Researcher: The target is glycine cleavage system H protein 1 from Pseudomonas aeruginosa: MSKLRFTTDHEWLRQDDDGLLTVGITAYAQDALGDVVFVQLPELGEHAAGSEVAVLESVKAASNILMPLDGEVVAINDALPDAPELVNQDPLGEAWFFRFRPADAGAWEKLLDQAAYDRLLNANADA

The starting binder is a nanobody, numbered sequentially along its chain: QVQLVESGGGLVQAGGSLRLSCAASGSVVSIALVGWYRQAPGKQRELVAAIRSNGIALYADSVKGRFTISRDNAKNTVYLQMNSLKPGDTAVYYCNLRLRENGKSYSYWGQGTQVTVSS

A model of the two together, with the target as the first chain:
């Protein structure tokens, strides 16, 4: 399955074959940030949902990446700190941030699907 | 492990120029970002200019065309050339070096240098 799910904080998640979830930021989020100058990735290990696990910095703003669900970070994308421009160039592909094992496999079902995320984006544009 | 020493700040009239320097010493490896930040009284610290690990310089919109960041790798020194200064550029300017080592990110800051632009 290549379908994505989303958070209200503009993160995308992709379910991998081994039960891990891959996390990045949406095209909307990278466009709002502008040119990314710095990426700090999470430490490996356990993180609570809502904790700040990564930092993005652009010439316009600093932003935090929040842990989407309770779980254990098991891998990070070592290419991102060396090439933060990937976040702008390929946010849904090469610029994945980290992979984690969710503590509750059922939590995936609570995430926004594409239609729900699109509605969130339309509501933000009207605000 | 890394020490940053800033210099070049001071008082200048609007329209004038200053050149800030930031000399780095210590074990400098795996640089992720070299940058200049500024903080005016009552405001949050903001990124002014940075050189990414790929060598590309980026600037805040408020300084584009007026400020130039550069780096002398032989001297481990970063510069900020500030031209056409405006009273709104008044702030403490900080040099920042971010690096990665053993899978961890580290951030080093200088003490800051005051820039004051009088009208």
């Amino acid at each position: 399955m290549s379908k994505l799910r989303f958070t209200t904080d503009h993160e995308w998640l992709r379910q991998d074959d081994d039960g891990l979830l891959t996390v990045g930021i949406t095209a909307y989020a990278q466009d709002a940030l502008g040119d990314v100058v710095f990426v700090q990735l999470p430490e490996l290990g356990e993180h609570a949902a809502g904790s700040e696990v990564a930092v993005l910095e652009s010439v316009k703003a600093a932003s935090n990446i929040l842990m989407p669900l309770d779980g254990e970070v098991v891998a990070i994308n070592d290419a991102l700190p060396d090439a933060p421009e990937l976040v702008n160039q390929d946010p849904l592909g090469e610029a994945w941030f980290f992979r984690f094992r969710p503590a509750d496999a059922g939590a995936w079902e609570k995430l926004l699907d594409q239609a729900a995320y699109d509605r969130l984006l339309n509501a933000n544009a009207d605000a | 492990q890394v020490q940053l020493v800033e210099s070049g700040g001071g008082l200048v009239q609007a329209g004038g120029s200053l050149r800030l320097s930031c000399a780095a010493s210590g074990s400098v490896v795996s640089i992720a970002l070299v940058g200049w930040y500024r903080q005016a009284p009552g405001k949050q610290r903001e990124l002014v200019a940075a050189i990414r690990s790929n060598g590309i310089a980026l600037y805040a919109d408020s300084v584009k065309g007026r400020f130039t960041i550069s780096r002398d790798n032989a001297k481990n020194t970063v510069y900020l050339q500030m031209n056409s200064l405006k009273p709104g550029d008044t702030a403490v300017y900080y040099c920042n070096l971010r690096l990665r080592e053993n899978g961890k990110s580290y951030s080093y800051w200088g003490q800051g240098t005051q820039v004051t632009v009088s009208s």

Where does it sit?

Modeller: On target strands bearing Val37, Phe38, Gln40 and Glu57, beside loop residues Asp35, Val36 and Val59 and helical residues Pro81, Asp82 and Glu85. Every structure and outcome here is a computed view of the interface, with no laboratory measurement behind it. Each mutant is compared with the baseline, the best design so far.

Researcher: The binder's Ser53, in CDR2, hydrogen-bonds to the backbone of target Asp82. Does Ser53Lys improve affinity?

Modeller: Yes, predicted affinity improves, and this becomes the baseline. Lysine packs against Asp82 and forms a salt bridge with it. The charge pairing probably outweighs both the lost hydrogen bond and a lost contact between binder Leu33 and target Phe38.

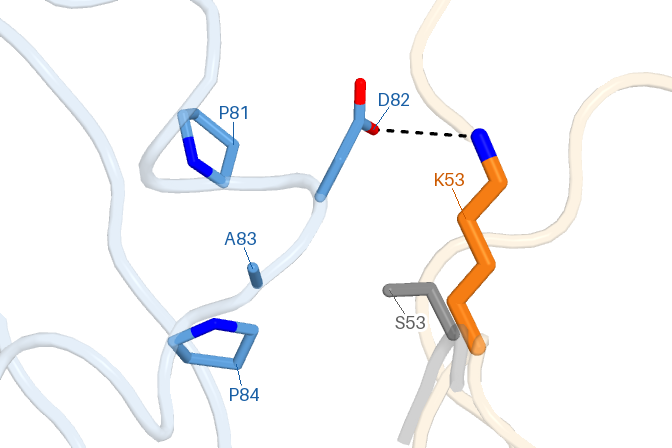
Ser53Lys near target Pro81, Asp82 and Pro84, with the old side chain gray, the new one orange and the target blue. Each close-up shows one of several predicted models, with close polar atoms joined by dashes; the text goes by what most predictions agree on, which may be fewer bonds.

Researcher: Also in CDR2, Ala50 grazes target Val37, and Leu58 packs against target Asp35, Val37 and Val59. Does binding go down with Ala50Gly plus Leu58Met?

Modeller: Yes, predicted binding falls sharply, with no reliable pose. Removing a methyl group and introducing a more flexible chain may loosen the packing around Val37, but their effects can't be separated.

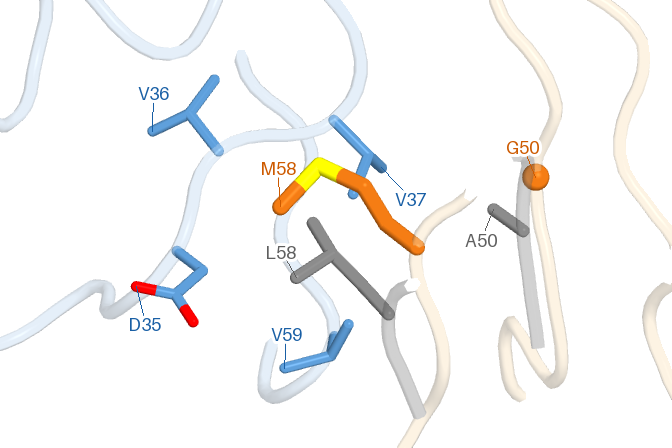
Ala50Gly and Leu58Met with target Asp35, Val37 and Val59.

Researcher: In the same loop, Arg52 hydrogen-bonds to the target's Val36 backbone and forms a salt bridge with its Glu85, to which binder Asn54 also hydrogen-bonds. Which way would Arg52Ile plus Asn54Trp move binding?

Modeller: Far downward, most likely; the model finds no convincing placement. Two largely nonpolar side chains presumably leave Glu85 without its partners.

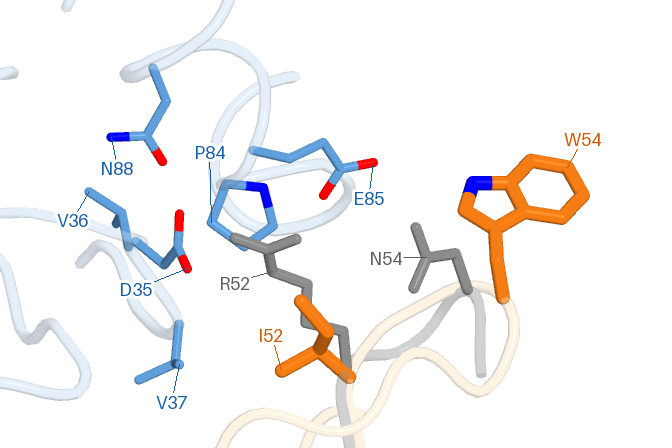
Arg52Ile and Asn54Trp laid onto the baseline pose, near target Val36 and Glu85.

Researcher: Does Leu58Lys improve affinity, replacing the leucine that lies against target Asp35, Val37 and Val59?

Modeller: No, predicted affinity drops steeply, and the pose becomes uncertain. Although Asp35 is acidic, a charged group probably sits poorly against the two valines.

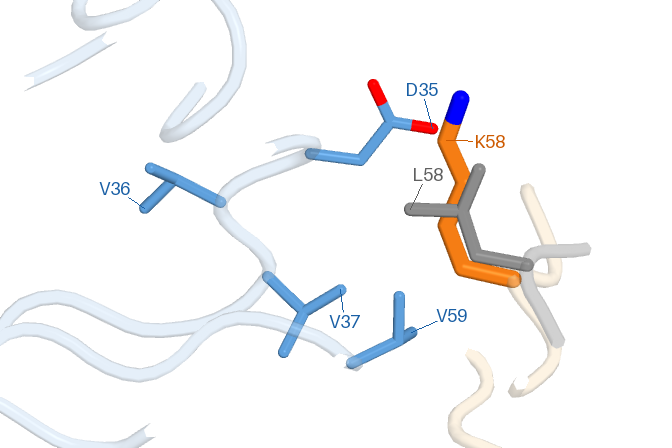
Leu58Lys beside target Asp35, Val37 and Val59.

Researcher: Leu33, in CDR1, rests on target Val37. Does Leu33Phe reduce binding?

Modeller: No, computed binding stays about level, and the baseline keeps leucine. The ring reaches target Phe38 as well as Val37, and binder Ala50 settles against Val37. However, binder Leu47 loses target Val37 and Leu58 loses target Val59, so gains and losses may cancel.

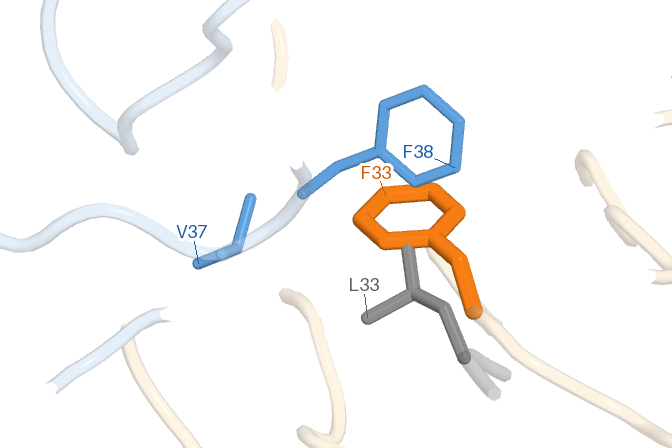
Leu33Phe with target Val37 and Phe38.

Researcher: The binder's Tyr59, in CDR2, only brushes target Val59. Its Arg98, in CDR3, packs against target Phe38 and forms a salt bridge with Glu57. Where would Tyr59Leu plus Arg98Ile take binding?

Modeller: A long way down, by prediction, with no dependable pose. Isoleucine cannot pair with Glu57, which is a plausible cause, though Tyr59Leu may contribute.

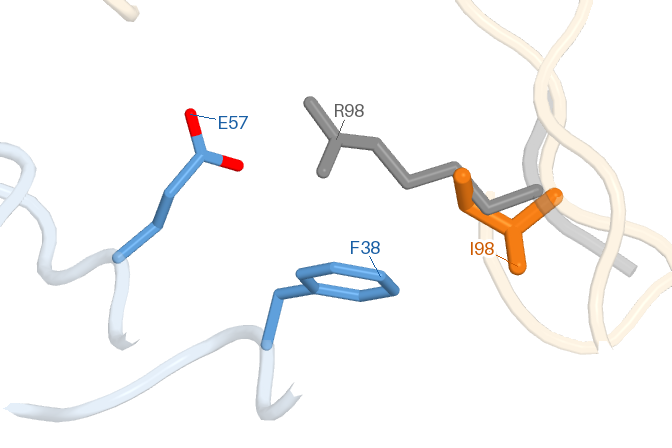
Arg98Ile laid onto the baseline pose, beside target Phe38 and Glu57.

Researcher: Does Leu58Ile give better affinity at the target's Asp35, Val37 and Val59 patch?

Modeller: No, modelled affinity drops. Isoleucine keeps both valine contacts but loses Asp35. It is the same size as leucine but branches nearer the backbone, so shape seems to matter as well as hydrophobicity.

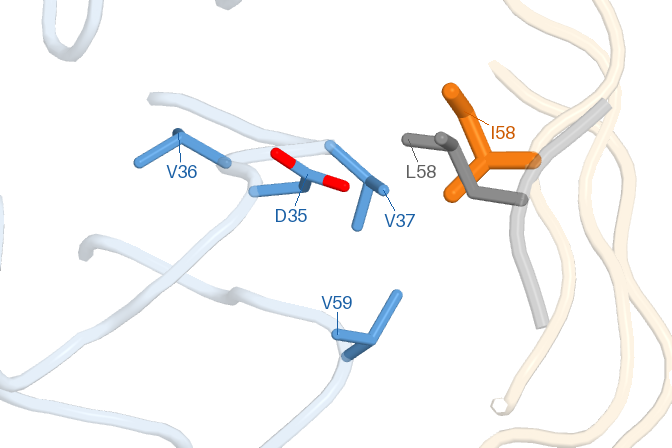
Leu58Ile beside target Asp35, Val37 and Val59.

Researcher: Does binding decline with Arg52Val alone, at the arginine linking target Val36 and Glu85?

Modeller: Yes, predicted binding declines severely, and no clear pose emerges. Valine's short side chain offers neither a hydrogen bond nor a charge. Losing this arginine appears sufficient to unsettle the complex, even with binder Asn54 intact.

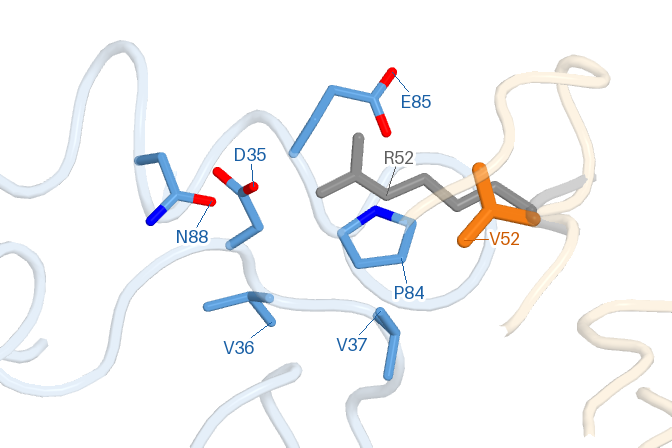
Arg52Val near target Val36, Val37 and Glu85.

Researcher: Suppose the baseline acquires Leu33Phe, over target Val37, and Arg98Gln, at target Phe38 and Glu57. Which way does binding move?

Modeller: Steeply downward, most likely, without a trustworthy pose. Leu33Phe alone is about neutral, so suspicion falls on Arg98Gln. Glutamine can hydrogen-bond, but it is shorter and cannot balance the charge of Glu57.

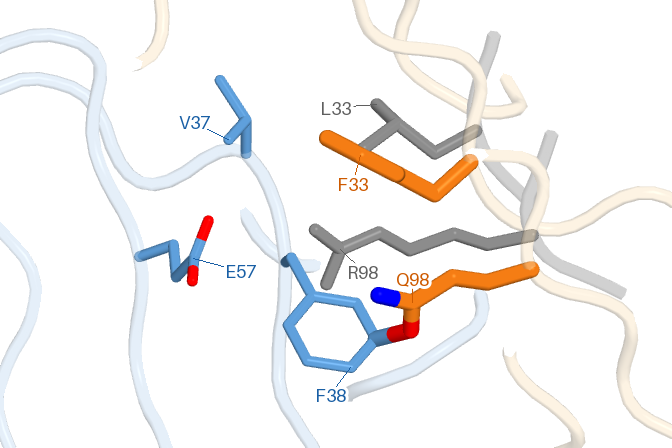
Leu33Phe and Arg98Gln with target Val37, Phe38 and Glu57.

Researcher: Does affinity improve with Leu58Trp, where leucine meets target Asp35, Val37 and Val59?

Modeller: No, predicted affinity drops heavily, and the model cannot place the binder with confidence. The double ring is probably too bulky. Together with lysine and isoleucine, this suggests a spot closely fitted to leucine.

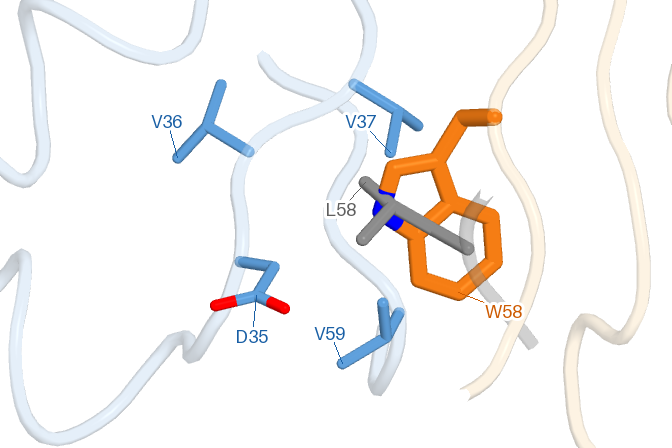
Leu58Trp beside target Asp35, Val37 and Val59.

Researcher: Arg52Lys keeps a positive charge at the position contacting target Val36 and Glu85. Does binding go down?

Modeller: Yes, far down in the prediction, with no settled pose. Charge alone seems insufficient. Arginine's broad guanidinium group donates hydrogen bonds in several directions, and lysine's single amine probably cannot serve the Val36 backbone and Glu85 together.

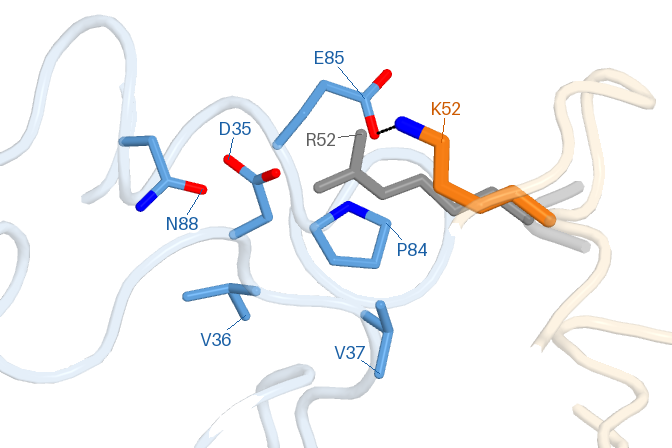
Arg52Lys near target Val36, Val37 and Glu85.

Researcher: Ala32, in CDR1, has no consistent target contact. Where would Ala32Val move binding?

Modeller: Upward, most likely, and this mutant becomes the baseline, retaining Lys53. Valine lightly touches target Phe38, Pro81 and Asp82. It may fill a small gap at the interface, though such faint contacts only partly explain the gain.

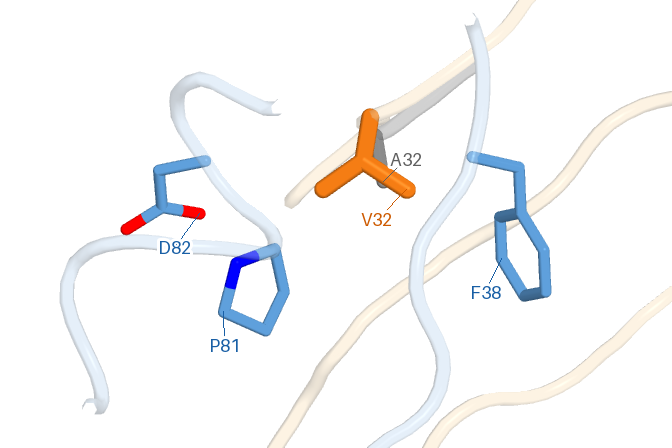
Ala32Val with target Phe38, Pro81 and Asp82.

Researcher: The binder's Lys53 pairs with target Asp82, and its Tyr59 skims target Val59. Does Lys53Tyr plus Tyr59Leu improve affinity?

Modeller: No, computed affinity drops greatly, leaving no credible pose. Tyrosine gives up the salt bridge, but the starting serine holds a pose without one. The ring's bulk or Tyr59Leu may therefore also be involved.

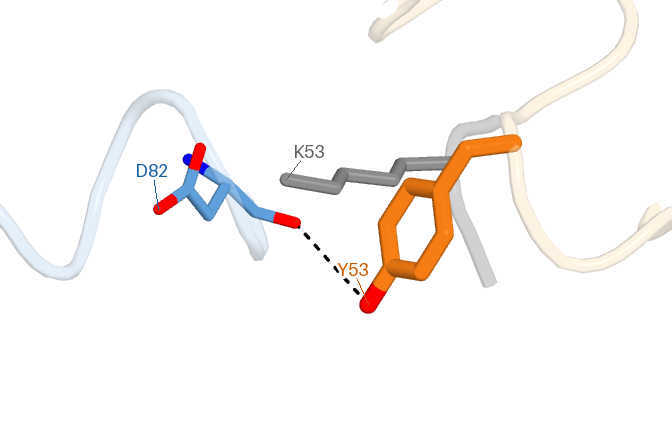
Lys53Tyr beside target Asp82.

Researcher: Leu33 contacts target Val37, and Ser105, in CDR3, contacts target Gln40. Does Leu33Phe plus Ser105Phe lower binding?

Modeller: No, predicted binding rises instead, and both substitutions join the baseline. Phe33 covers target Val37 and Phe38, while Phe105 keeps Gln40 and adds Phe38 and Pro81. Binder Val32 now packs against Pro81, although Leu47 loses Val37. A hydrophobic cluster around target Phe38 and Pro81 is the likely benefit. Ser105Phe never appears alone, so the credit belongs to the pair.

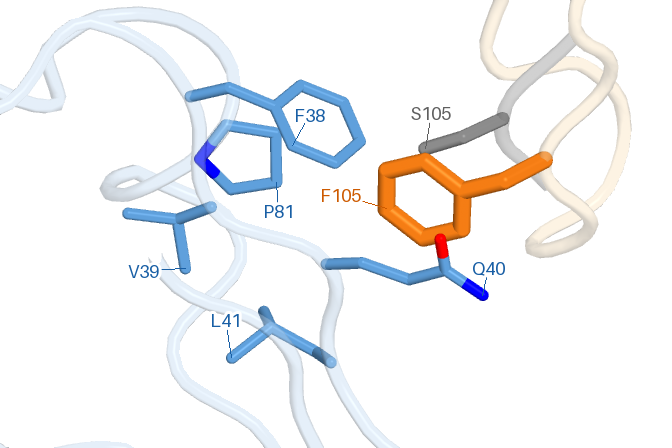
Ser105Phe with target Phe38, Gln40 and Pro81.

Researcher: With Phe33 lying across target Val37 and Phe38, which direction would Phe33Ile take binding?

Modeller: Sharply downward, by prediction. Isoleucine keeps Val37 but misses Phe38, and binder Val32 loses target Pro81. Binder Arg52 gains target Pro84 and Leu58 regains target Val59, apparently without compensating. Leucine roughly matches phenylalanine on an earlier baseline, so branching near the backbone may matter more than the missing ring.

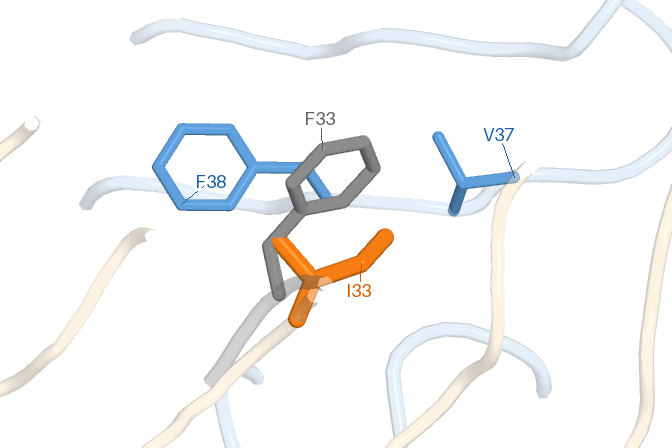
Phe33Ile beside target Val37 and Phe38.

Researcher: Does Phe33Thr, at that same contact with target Val37 and Phe38, improve affinity?

Modeller: No, predicted affinity drops, though less than with isoleucine. Threonine packs against Val37 and hydrogen-bonds to its backbone, which may soften the loss. Binder Tyr37, Leu47 and Arg52 add packing against target Glu57, Val37 and Pro84, respectively. But the Phe38 contact goes, as do binder Val32's packing against Pro81 and Arg52's salt bridge with Glu85.

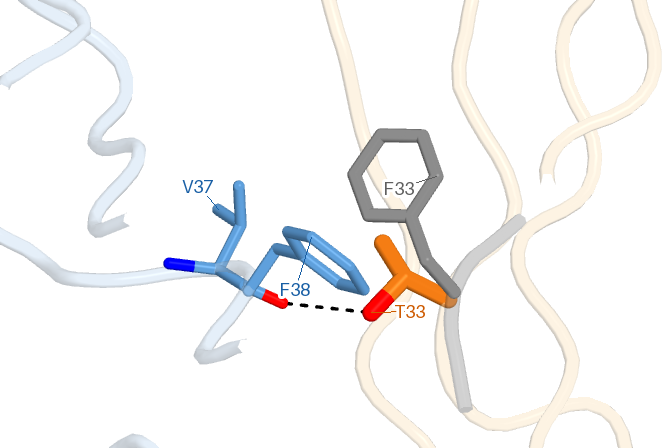
Phe33Thr beside target Val37 and Phe38.

Researcher: The binder's Tyr59 makes only a glancing contact with target Val59. Does Tyr59Val weaken binding?

Modeller: No, modelled binding stays roughly level, and the baseline keeps tyrosine. Valine makes a similarly faint contact, and binder Leu47 picks up target Glu57. The ring seems dispensable, hinting that the partner substitutions matter more in the two Tyr59Leu mutants, although leucine itself is never tested alone.

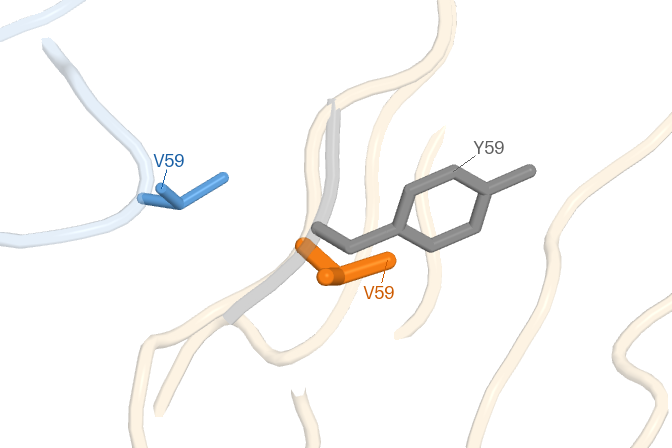
Binder Tyr59Val near target Val59.

Researcher: Phe33 covers target Val37 and Phe38, and Arg98 engages target Phe38 and Glu57. Where would Phe33Leu plus Arg98Glu send binding?

Modeller: Far downward, most likely, with no reliable placement. Glutamate would face the like charge of Glu57, so repulsion is a reasonable explanation, although Phe33Leu may also disturb the hydrophobic cluster.

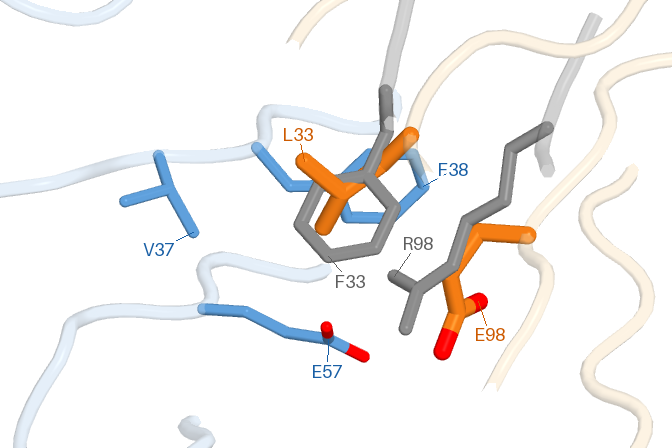
Phe33Leu and Arg98Glu with target Val37, Phe38 and Glu57.

Researcher: Which design is best overall?

Modeller: The one carrying Ala32Val, Leu33Phe, Ser53Lys and Ser105Phe. It is predicted to bind far better than the start, with a confidently modelled interface.

Its sequence is: QVQLVESGGGLVQAGGSLRLSCAASGSVVSIVFVGWYRQAPGKQRELVAAIRKNGIALYADSVKGRFTISRDNAKNTVYLQMNSLKPGDTAVYYCNLRLRENGKFYSYWGQGTQVTVSS

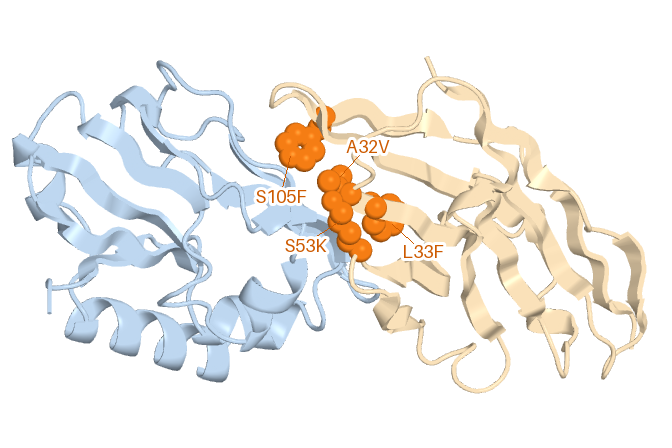
The final complex, with the target pale blue, the binder pale orange and the side chains that differ from the start as orange spheres.

Researcher: What does this target want from a binder?

Modeller: The predictions favor close hydrophobic packing surrounded by positive charges. Binder Val32, Phe33 and Phe105 together cover target Val37, Phe38 and Pro81, while Ala50 and Leu58 pack against Val37.

Around that core, binder Arg52 holds the target's Val36 backbone and Glu85, and Lys53 pairs with target Asp82. Binder Arg98 pairs with target Glu57 and looks important, though it only ever changes alongside another residue. Further support, not tested individually, comes from binder Tyr37 and Asn54 hydrogen-bonding to target Glu57 and Glu85, and from Arg100 and Lys104 pairing with target Asp78 and Glu43.

The predictions argue against replacing Arg52, even with lysine, against removing or reversing the charge at binder position 98, and against isoleucine or threonine at 33. Binder position 59 tolerates valine, but at 58 they favor leucine over charged, bulkier or differently branched side chains.